# Substitutions in a nanobody against a Bacillaceae cytosolic protein

The target is a cytosolic protein from Bacillaceae, or possibly one domain of it.

Target sequence: MKTMYDVQQLLKRFGTFIYTGNRLADLDLMESELKEIKNMNMLQANDYTQALLLVRKEKRRLKQMEERNNDISNGD

Starting nanobody: QVQLQESGGGLVQAGGSLRLSCTYSGQTSSIVLTGWFRQAPGKERETVATIFFDDGVTQYADAVKGRFTISRDNAKDTVYLEMNSLKPEDTAVYYCASRERGYGRYAKFNWGQGTQVTVSS

Here is the predicted structure of the unmutated complex.
């Protein structure tokens, strides 16, 4: 488990297709689905932890980019 | 909607064998996996075995590896759990469940009614 693509392929394999048009909302839903699959003991703890870290890292990256863009717009 | 019906449970002596069947019907083209789950008294429900419908890959709980086999017969719309070398700790209600493709928010399991398996010592 190395990339967000791997996380998406994992979720697709369990039948989860997340597409809301908002990337941060999609990542929140991915996290919720990962927790549900893990709670059903269908995902090993190591795979769950790696996928969760990837999703949370991507959420932080997008939030930082949005804050930078908002700061630039407000500076005008 | 997918509907599931289990059969084949019963009472068996330790070391014995049982075959559980799960027949699925309705809009079954959306099923991505089917599995067997069990719940013993006072315990949480646990996954026993799963089979993915796209490639037939199976997964097993450690406690049942080498003793239980999940299989699928596409012609009969049926998933089986062959249980060999049964132990008293395998005593539980066994549930069949299927997971359908979900768009947007979620994919969910559809659950059967459950069938009792009792293994006497």

The site comprises the target's helical residues R13, F14, D26, L29, E33, E36, I37 and M40, and its loop residues G15 through Y19 and M42. Numbering runs sequentially along each chain, without an antibody scheme.

All structures and binding effects described here are computed, not measured. Each design is made from and compared with the parent, the best design so far. Substitutions are always in the binder.

## Design 1: R101A

Problem: What follows when R101A shortens a CDR3 side chain?

Solution: The substitution is predicted to be tolerated. R101 rests against target F17, and alanine still reaches F17 while adding G15. Elsewhere, binder Y106 meets target L29 and S32, and the binder's A107 backbone hydrogen-bonds to E33. The long, charged side chain appears dispensable, but the parent stays.

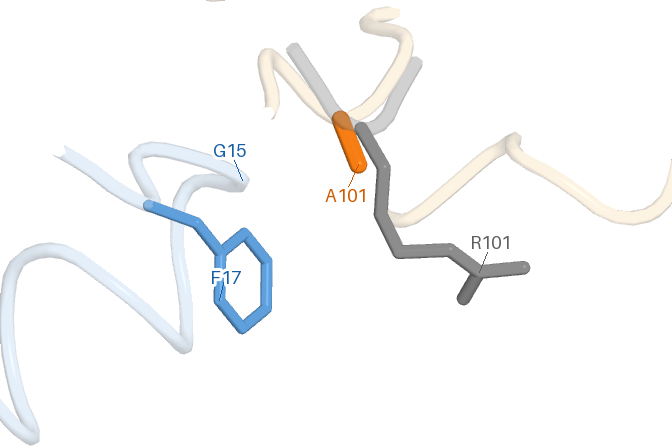
R101A beside target G15 and F17, with the old side chain gray, the new one orange and target residues blue. Throughout, dashed lines are the polar contacts of just the one model drawn; a bond that most other predictions lack is treated as absent in the text.

## Design 2: Y103Q

Problem: How does Y103Q, replacing a CDR3 ring with an amide, fare?

Solution: It is predicted to be harmless. Tyrosine lies against target F17, whereas glutamine finds no lasting partner. Backbone bonding to F17 shifts from binder G102 to R105, which may compensate. The parent is unchanged.

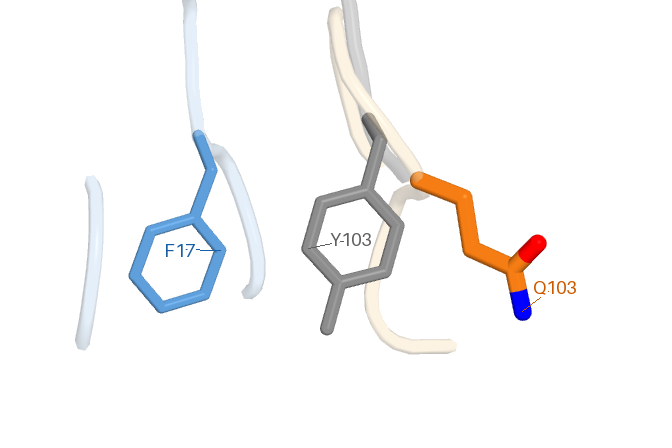
Y103Q with target F17.

## Design 3: Y106P

Problem: What does Y106P, putting proline into CDR3, do?

Solution: Computed binding goes up. Tyrosine only grazes target E33, while proline sits against it. Binder G102 and Y103 lose their contacts with F17, so the benefit may come from proline restricting the loop's backbone. This design becomes the parent.

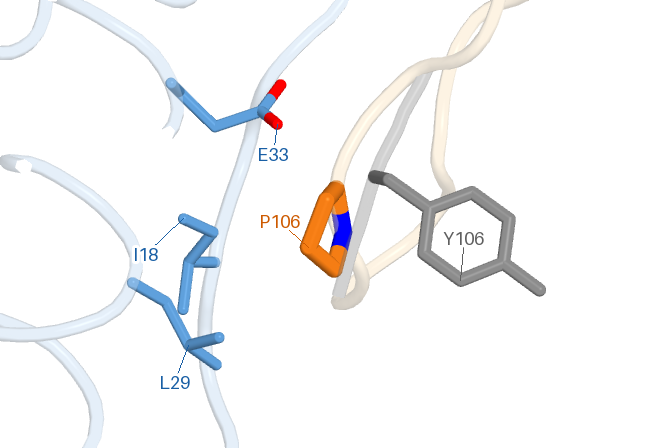
Y106P with target I18, L29 and E33.

## Design 4: F52D

Problem: Can CDR2 take a charge through F52D?

Solution: The substitution is predicted to be severely damaging. F52 lies against target R13 and F14; with aspartate, no reliable complex emerges. Although a carboxylate could pair with R13, it probably cannot replace the ring's broad nonpolar surface. The parent stays.

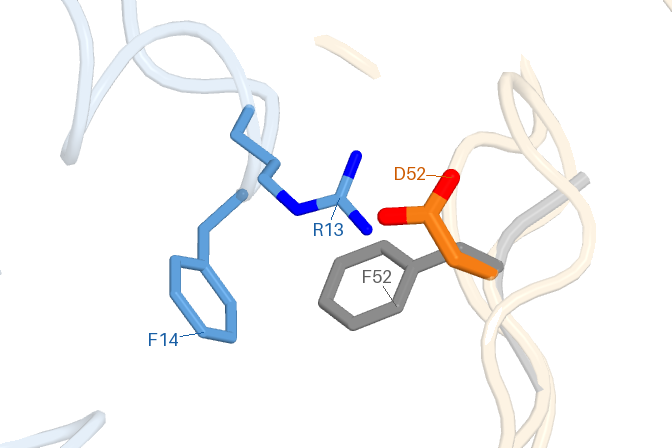
F52D, laid onto the earlier design's pose, with target R13 and F14.

## Design 5: F109M

Problem: What happens when F109M swaps a ring late in CDR3 for a flexible chain?

Solution: Computed binding hardly moves. Phenylalanine touches target M40 and M42, while methionine keeps only M40, and binder F37 loses M40. A nonpolar replacement apparently suffices, though it does not displace the parent.

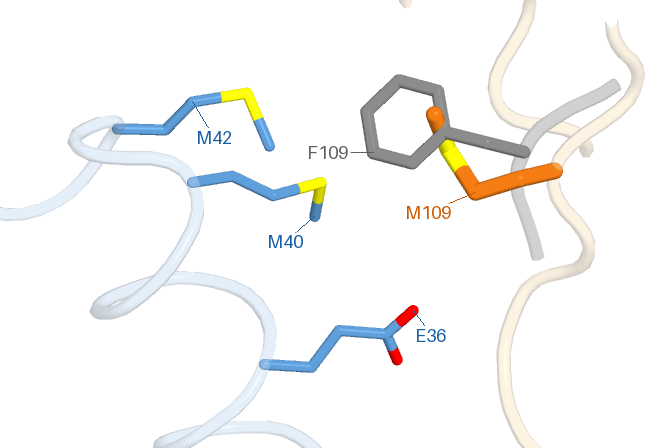
F109M with target E36, M40 and M42.

## Design 6: F109E

Problem: How does F109E, an acid at the same position, compare?

Solution: This design is a poorer predicted binder and is set aside. Glutamate keeps target M40, loses M42 and approaches the negative E36; binder R101 also loses G15. Since methionine gives up M42 without penalty, repulsion and a charge beside nonpolar residues are likelier causes.

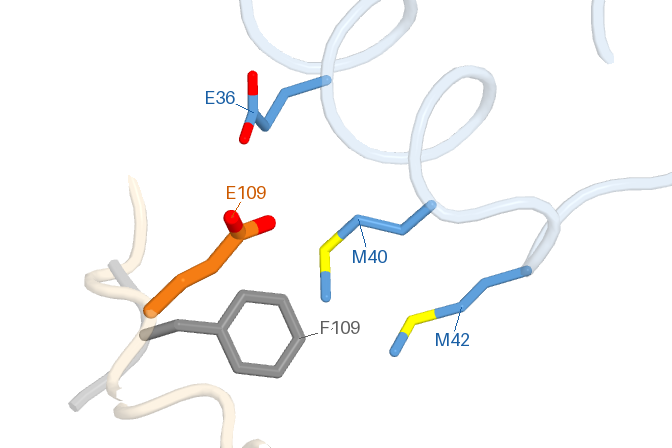
F109E with target E36, M40 and M42.

## Design 7: V32S

Problem: What does V32S, adding a hydroxyl in CDR1, do?

Solution: It is predicted to be advantageous. Valine leans on target F14 and G15, whereas serine hydrogen-bonds to the F14 backbone. Binder R101, G102 and Y103 regain F17, although P106 loses E33. A small hydrogen-bond donor seems to suit this stretch of backbone. S32 joins P106 in the new parent.

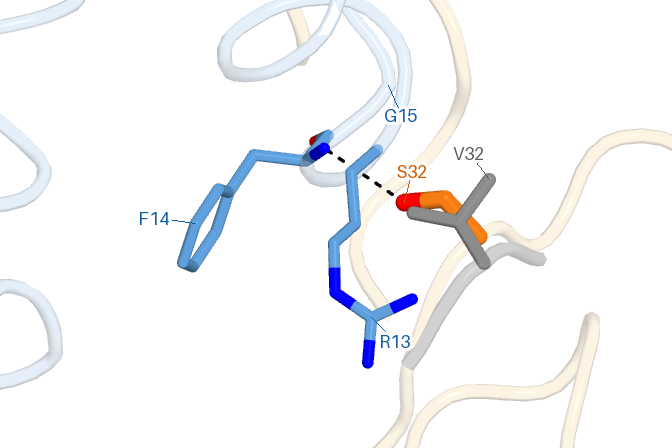
V32S with target R13, F14 and G15.

## Design 8: F52L and G102S

Problem: What follows from combining F52L in CDR2 with G102S in CDR3?

Solution: Computed binding goes down sharply. In the parent, F52 covers target R13 and F14, and G102 bonds backbone to backbone with G15 and F17. The variant has no dependable placement, and this pair cannot show which substitution is responsible. Neither is kept.

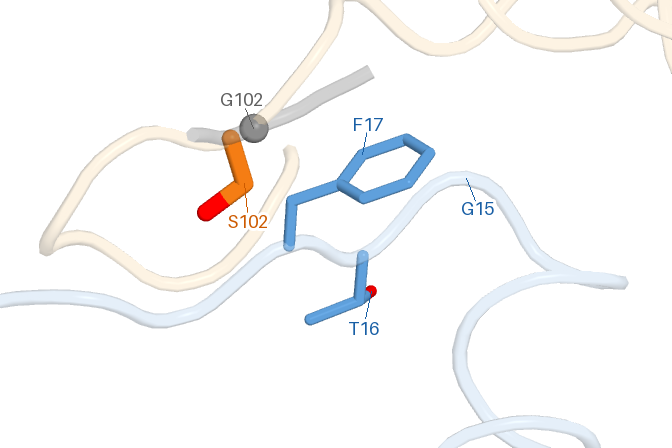
G102S with target G15, T16 and F17.

## Design 9: G102N

Problem: How does G102N fare alone?

Solution: It is predicted to be very harmful and is dropped. Asparagine keeps the backbone bond to target G15 but loses that to F17, while binder P106 regains E33. Earlier designs lose the same bond without penalty, so the contacts leave the drop unexplained. The loop may need glycine's small size or backbone freedom.

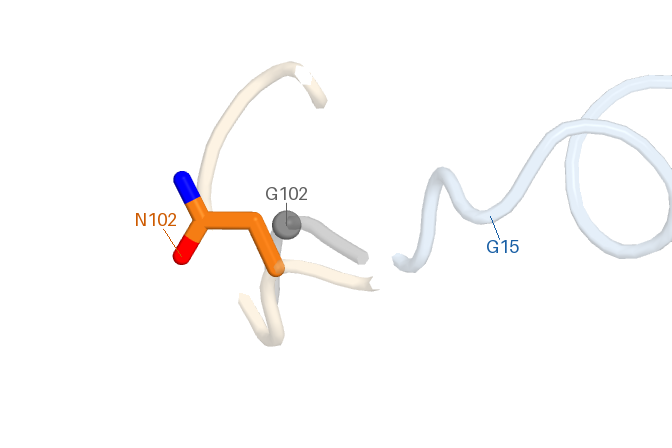
G102N with target G15.

## Design 10: R99L and G102A

Problem: What happens with R99L and G102A together in CDR3?

Solution: The result is a far poorer predicted binder. The parent's R99 hydrogen-bonds to the target's F14 backbone and forms salt bridges with E33 and E36. Leucine can do neither, and alanine adds bulk where G102 meets G15 and F17. No trustworthy complex results, and either substitution could be responsible. The parent stays.

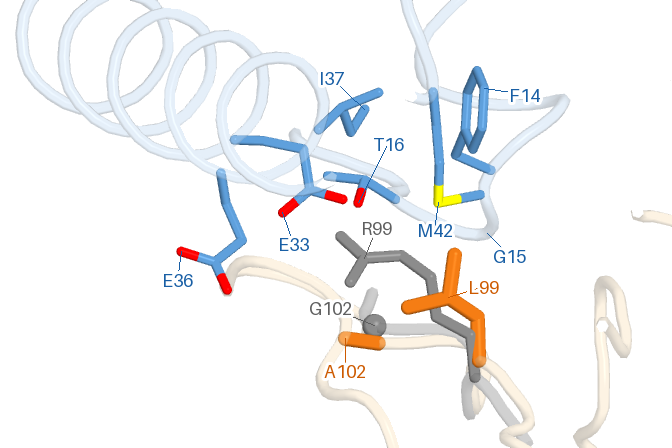
R99L and G102A with target F14, G15, T16, E33, E36, I37 and M42.

## Design 11: R99K

Problem: What does R99K, which preserves the positive charge, do?

Solution: It is predicted to be strongly damaging. Lysine keeps the salt bridge to target E33 but loses E36, and touches F14 without hydrogen-bonding to it. Binder A107 loses its bond to E33, while V57 gains R13. Arginine's forked tip probably links partners that a single amine cannot span. R99 stays.

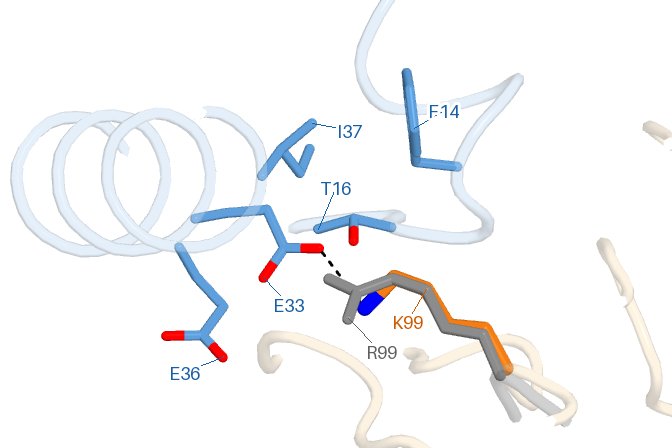
R99K with target F14, T16, E33, E36 and I37.

## Design 12: Y103M

Problem: How does Y103M, a nonpolar replacement in CDR3, fare?

Solution: Computed binding goes down steeply. Tyrosine rests on target F17, and the methionine variant cannot be placed with confidence. Glutamine is tolerated in an earlier parent, so losing the ring is not a sufficient explanation, and the cause is unclear. Y103 stays.

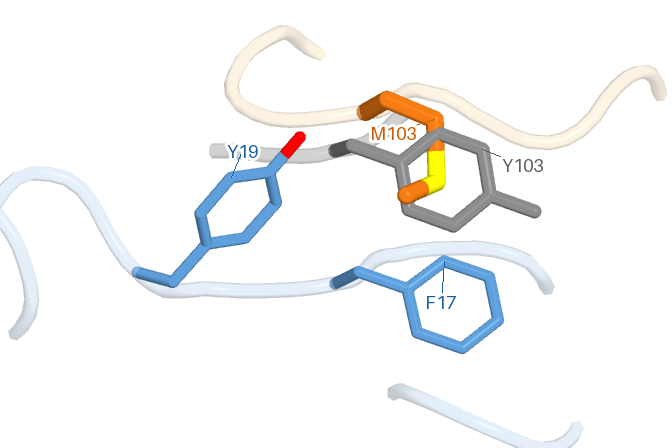
Y103M with target F17 and Y19.

## Design 13: F109W

Problem: What does the larger ring of F109W bring to CDR3?

Solution: This design is a better predicted binder. Tryptophan meets the same target residues as phenylalanine, M40 and M42, and plausibly covers these flexible, nonpolar side chains more fully. The parent now carries S32, P106 and W109.

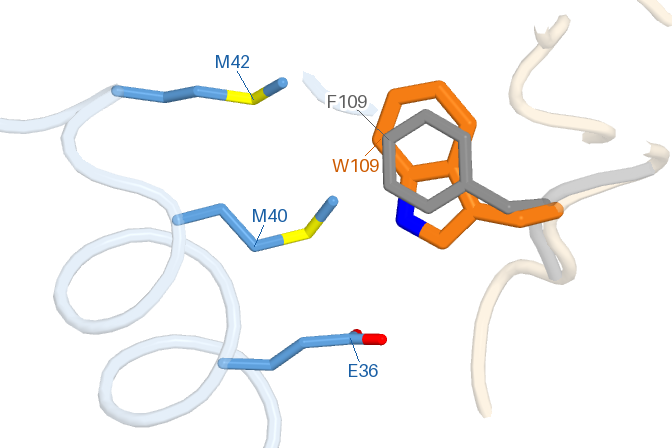
F109W with target E36, M40 and M42.

## Design 14: G104N

Problem: What follows when G104N gives this CDR3 position a side chain?

Solution: The substitution is predicted to be harmful. Asparagine retains glycine's backbone bond with target F17, adds a hydrogen bond to the Y19 backbone and touches Y19 and T20. These gains do not explain the decline, which might reflect loop strain. The parent stays.

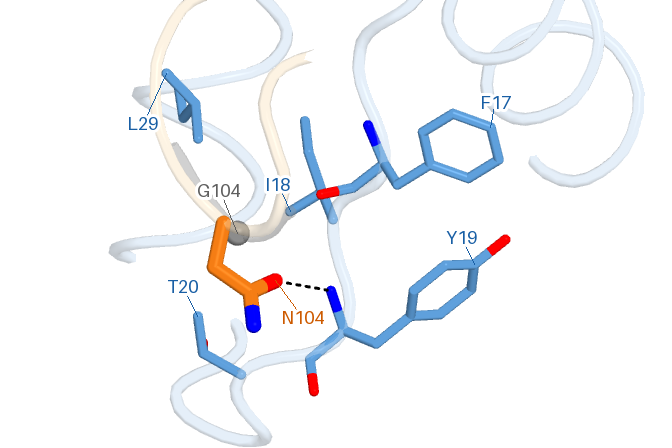
G104N with target F17, I18, Y19, T20 and L29.

## Design 15: S32V and G104D

Problem: How does the CDR1 reversion S32V fare alongside G104D?

Solution: Computed binding goes down. Valine trades serine's hydrogen bond for nonpolar contact with target F14 and G15. Aspartate keeps the F17 backbone bond, bonds to the Y19 backbone and touches T20. Design 7 makes the reversion a suspect, but aspartate's share is unknown. The pair is set aside.

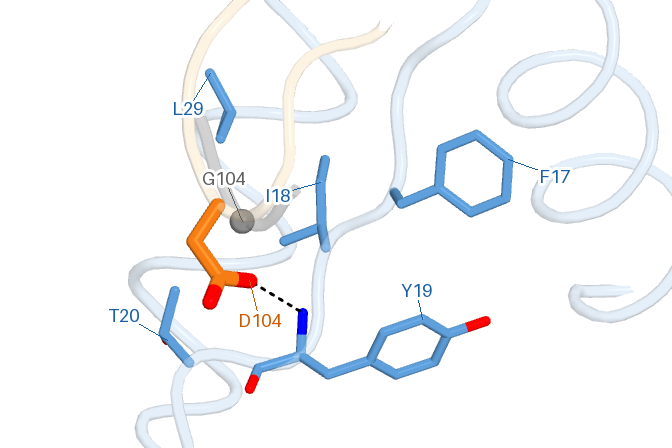
G104D with target F17, I18, Y19, T20 and L29.

## Design 16: S32D

Problem: Can CDR1 take an acid through S32D?

Solution: It is predicted to be severely damaging, and no reliable complex emerges. Serine can donate a hydrogen bond to the target's F14 backbone. Charged aspartate cannot, and may be repelled by the carbonyl oxygen, a problem neutral valine avoids. S32 stays.

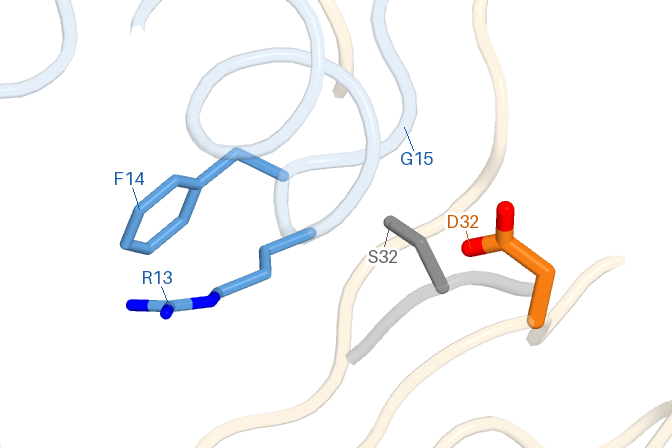
S32D with target R13, F14 and G15.

## Design 17: F52L

Problem: What does F52L do alone in CDR2?

Solution: It gives a much poorer predicted binder, whose placement is uncertain. Leucine is nonpolar but lacks the flat face that F52 presents to target R13 and F14. Together with the aspartate result, this suggests a need for the aromatic ring. F52L could also account for design 8 by itself. F52 stays.

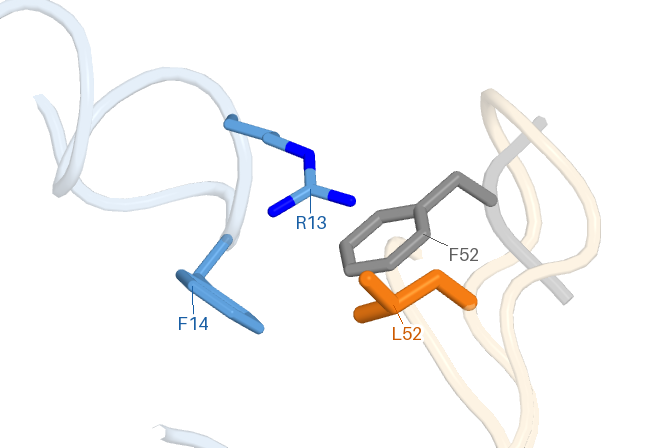
F52L with target R13 and F14.

## Design 18: G104T

Problem: How does G104T, a branched residue in CDR3, fare?

Solution: Computed binding goes down sharply. Threonine loses glycine's backbone bond with target F17 and only brushes F17, Y19 and T20. Binder P106 loses L29, although L33 gains M42. Branching next to the backbone may distort the loop more than asparagine or aspartate does. The parent stays.

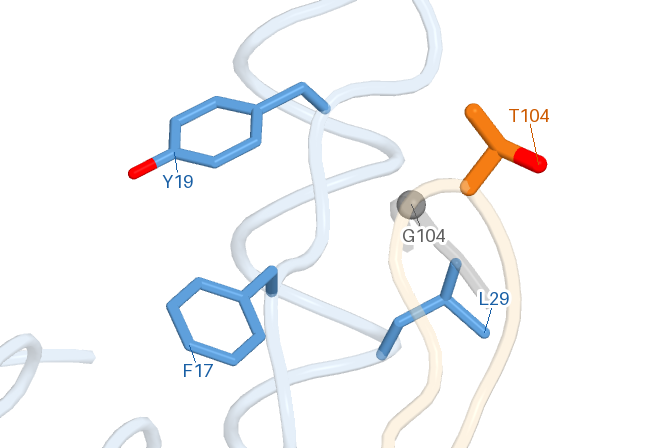
G104T with target F17, Y19 and L29.

## Design 19: E100H and G104D

Problem: What happens when E100H accompanies G104D in CDR3?

Solution: The pair is predicted to be helpful. E100 has no lasting target contact, and histidine just grazes G15. Aspartate keeps the F17 backbone bond and adds one to the Y19 backbone, despite nearing the negative target D26. Binder Q59 gains a hydrogen bond to the M42 backbone. Neither substitution is tested alone, so neither can take the credit. Both are kept.

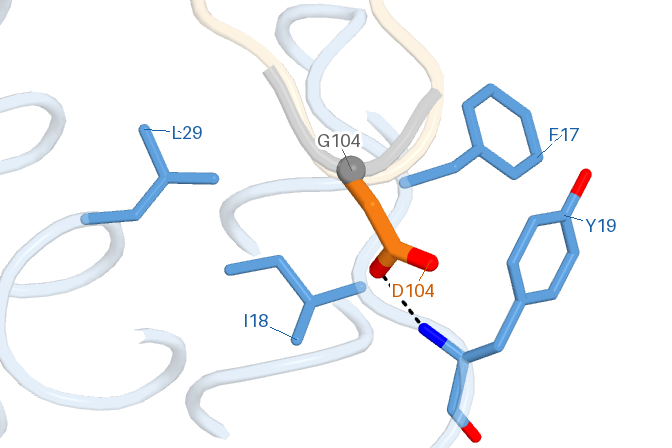
G104D with target F17, I18, Y19 and L29.

## The best design

Design 19 is the best overall, carrying V32S, E100H, G104D, Y106P and F109W. It is a far better predicted binder than the starting nanobody, and its interface is modelled with confidence.

Final sequence: QVQLQESGGGLVQAGGSLRLSCTYSGQTSSISLTGWFRQAPGKERETVATIFFDDGVTQYADAVKGRFTISRDNAKDTVYLEMNSLKPEDTAVYYCASRHRGYDRPAKWNWGQGTQVTVSS

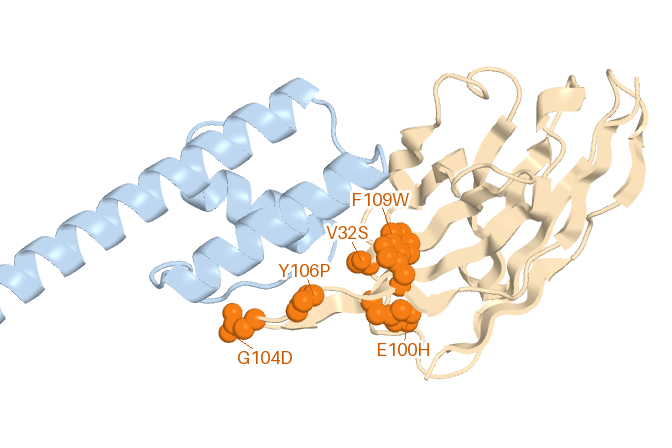
The whole final complex, with the target pale blue, the binder pale orange and side chains that differ from the start as orange spheres.

## What this target wants from a binder

Around target R13 and F14, the predictions favor an aromatic F52 and a small hydrogen-bond donor, S32. Binder D54 and D55 form salt bridges with R13, though neither is varied. Arginine at binder position 99 links the F14 backbone to the acidic E33 and E36.

Along the target's G15 to Y19 loop, they favor backbone pairing, with glycine at binder position 102 and proline further along at 106. Position 101 tolerates alanine, tyrosine is the safe choice at 103, and D104 is supported only alongside H100. Over target M40 and M42, they favor a large nonpolar side chain at 109, with tryptophan the best tried.

The predictions argue against acids at binder positions 32, 52 and 109, methionine at 103, and asparagine or threonine at 104. They also disfavor replacing F52, R99 or G102, even where the swap looks as mild as leucine for phenylalanine or lysine for arginine.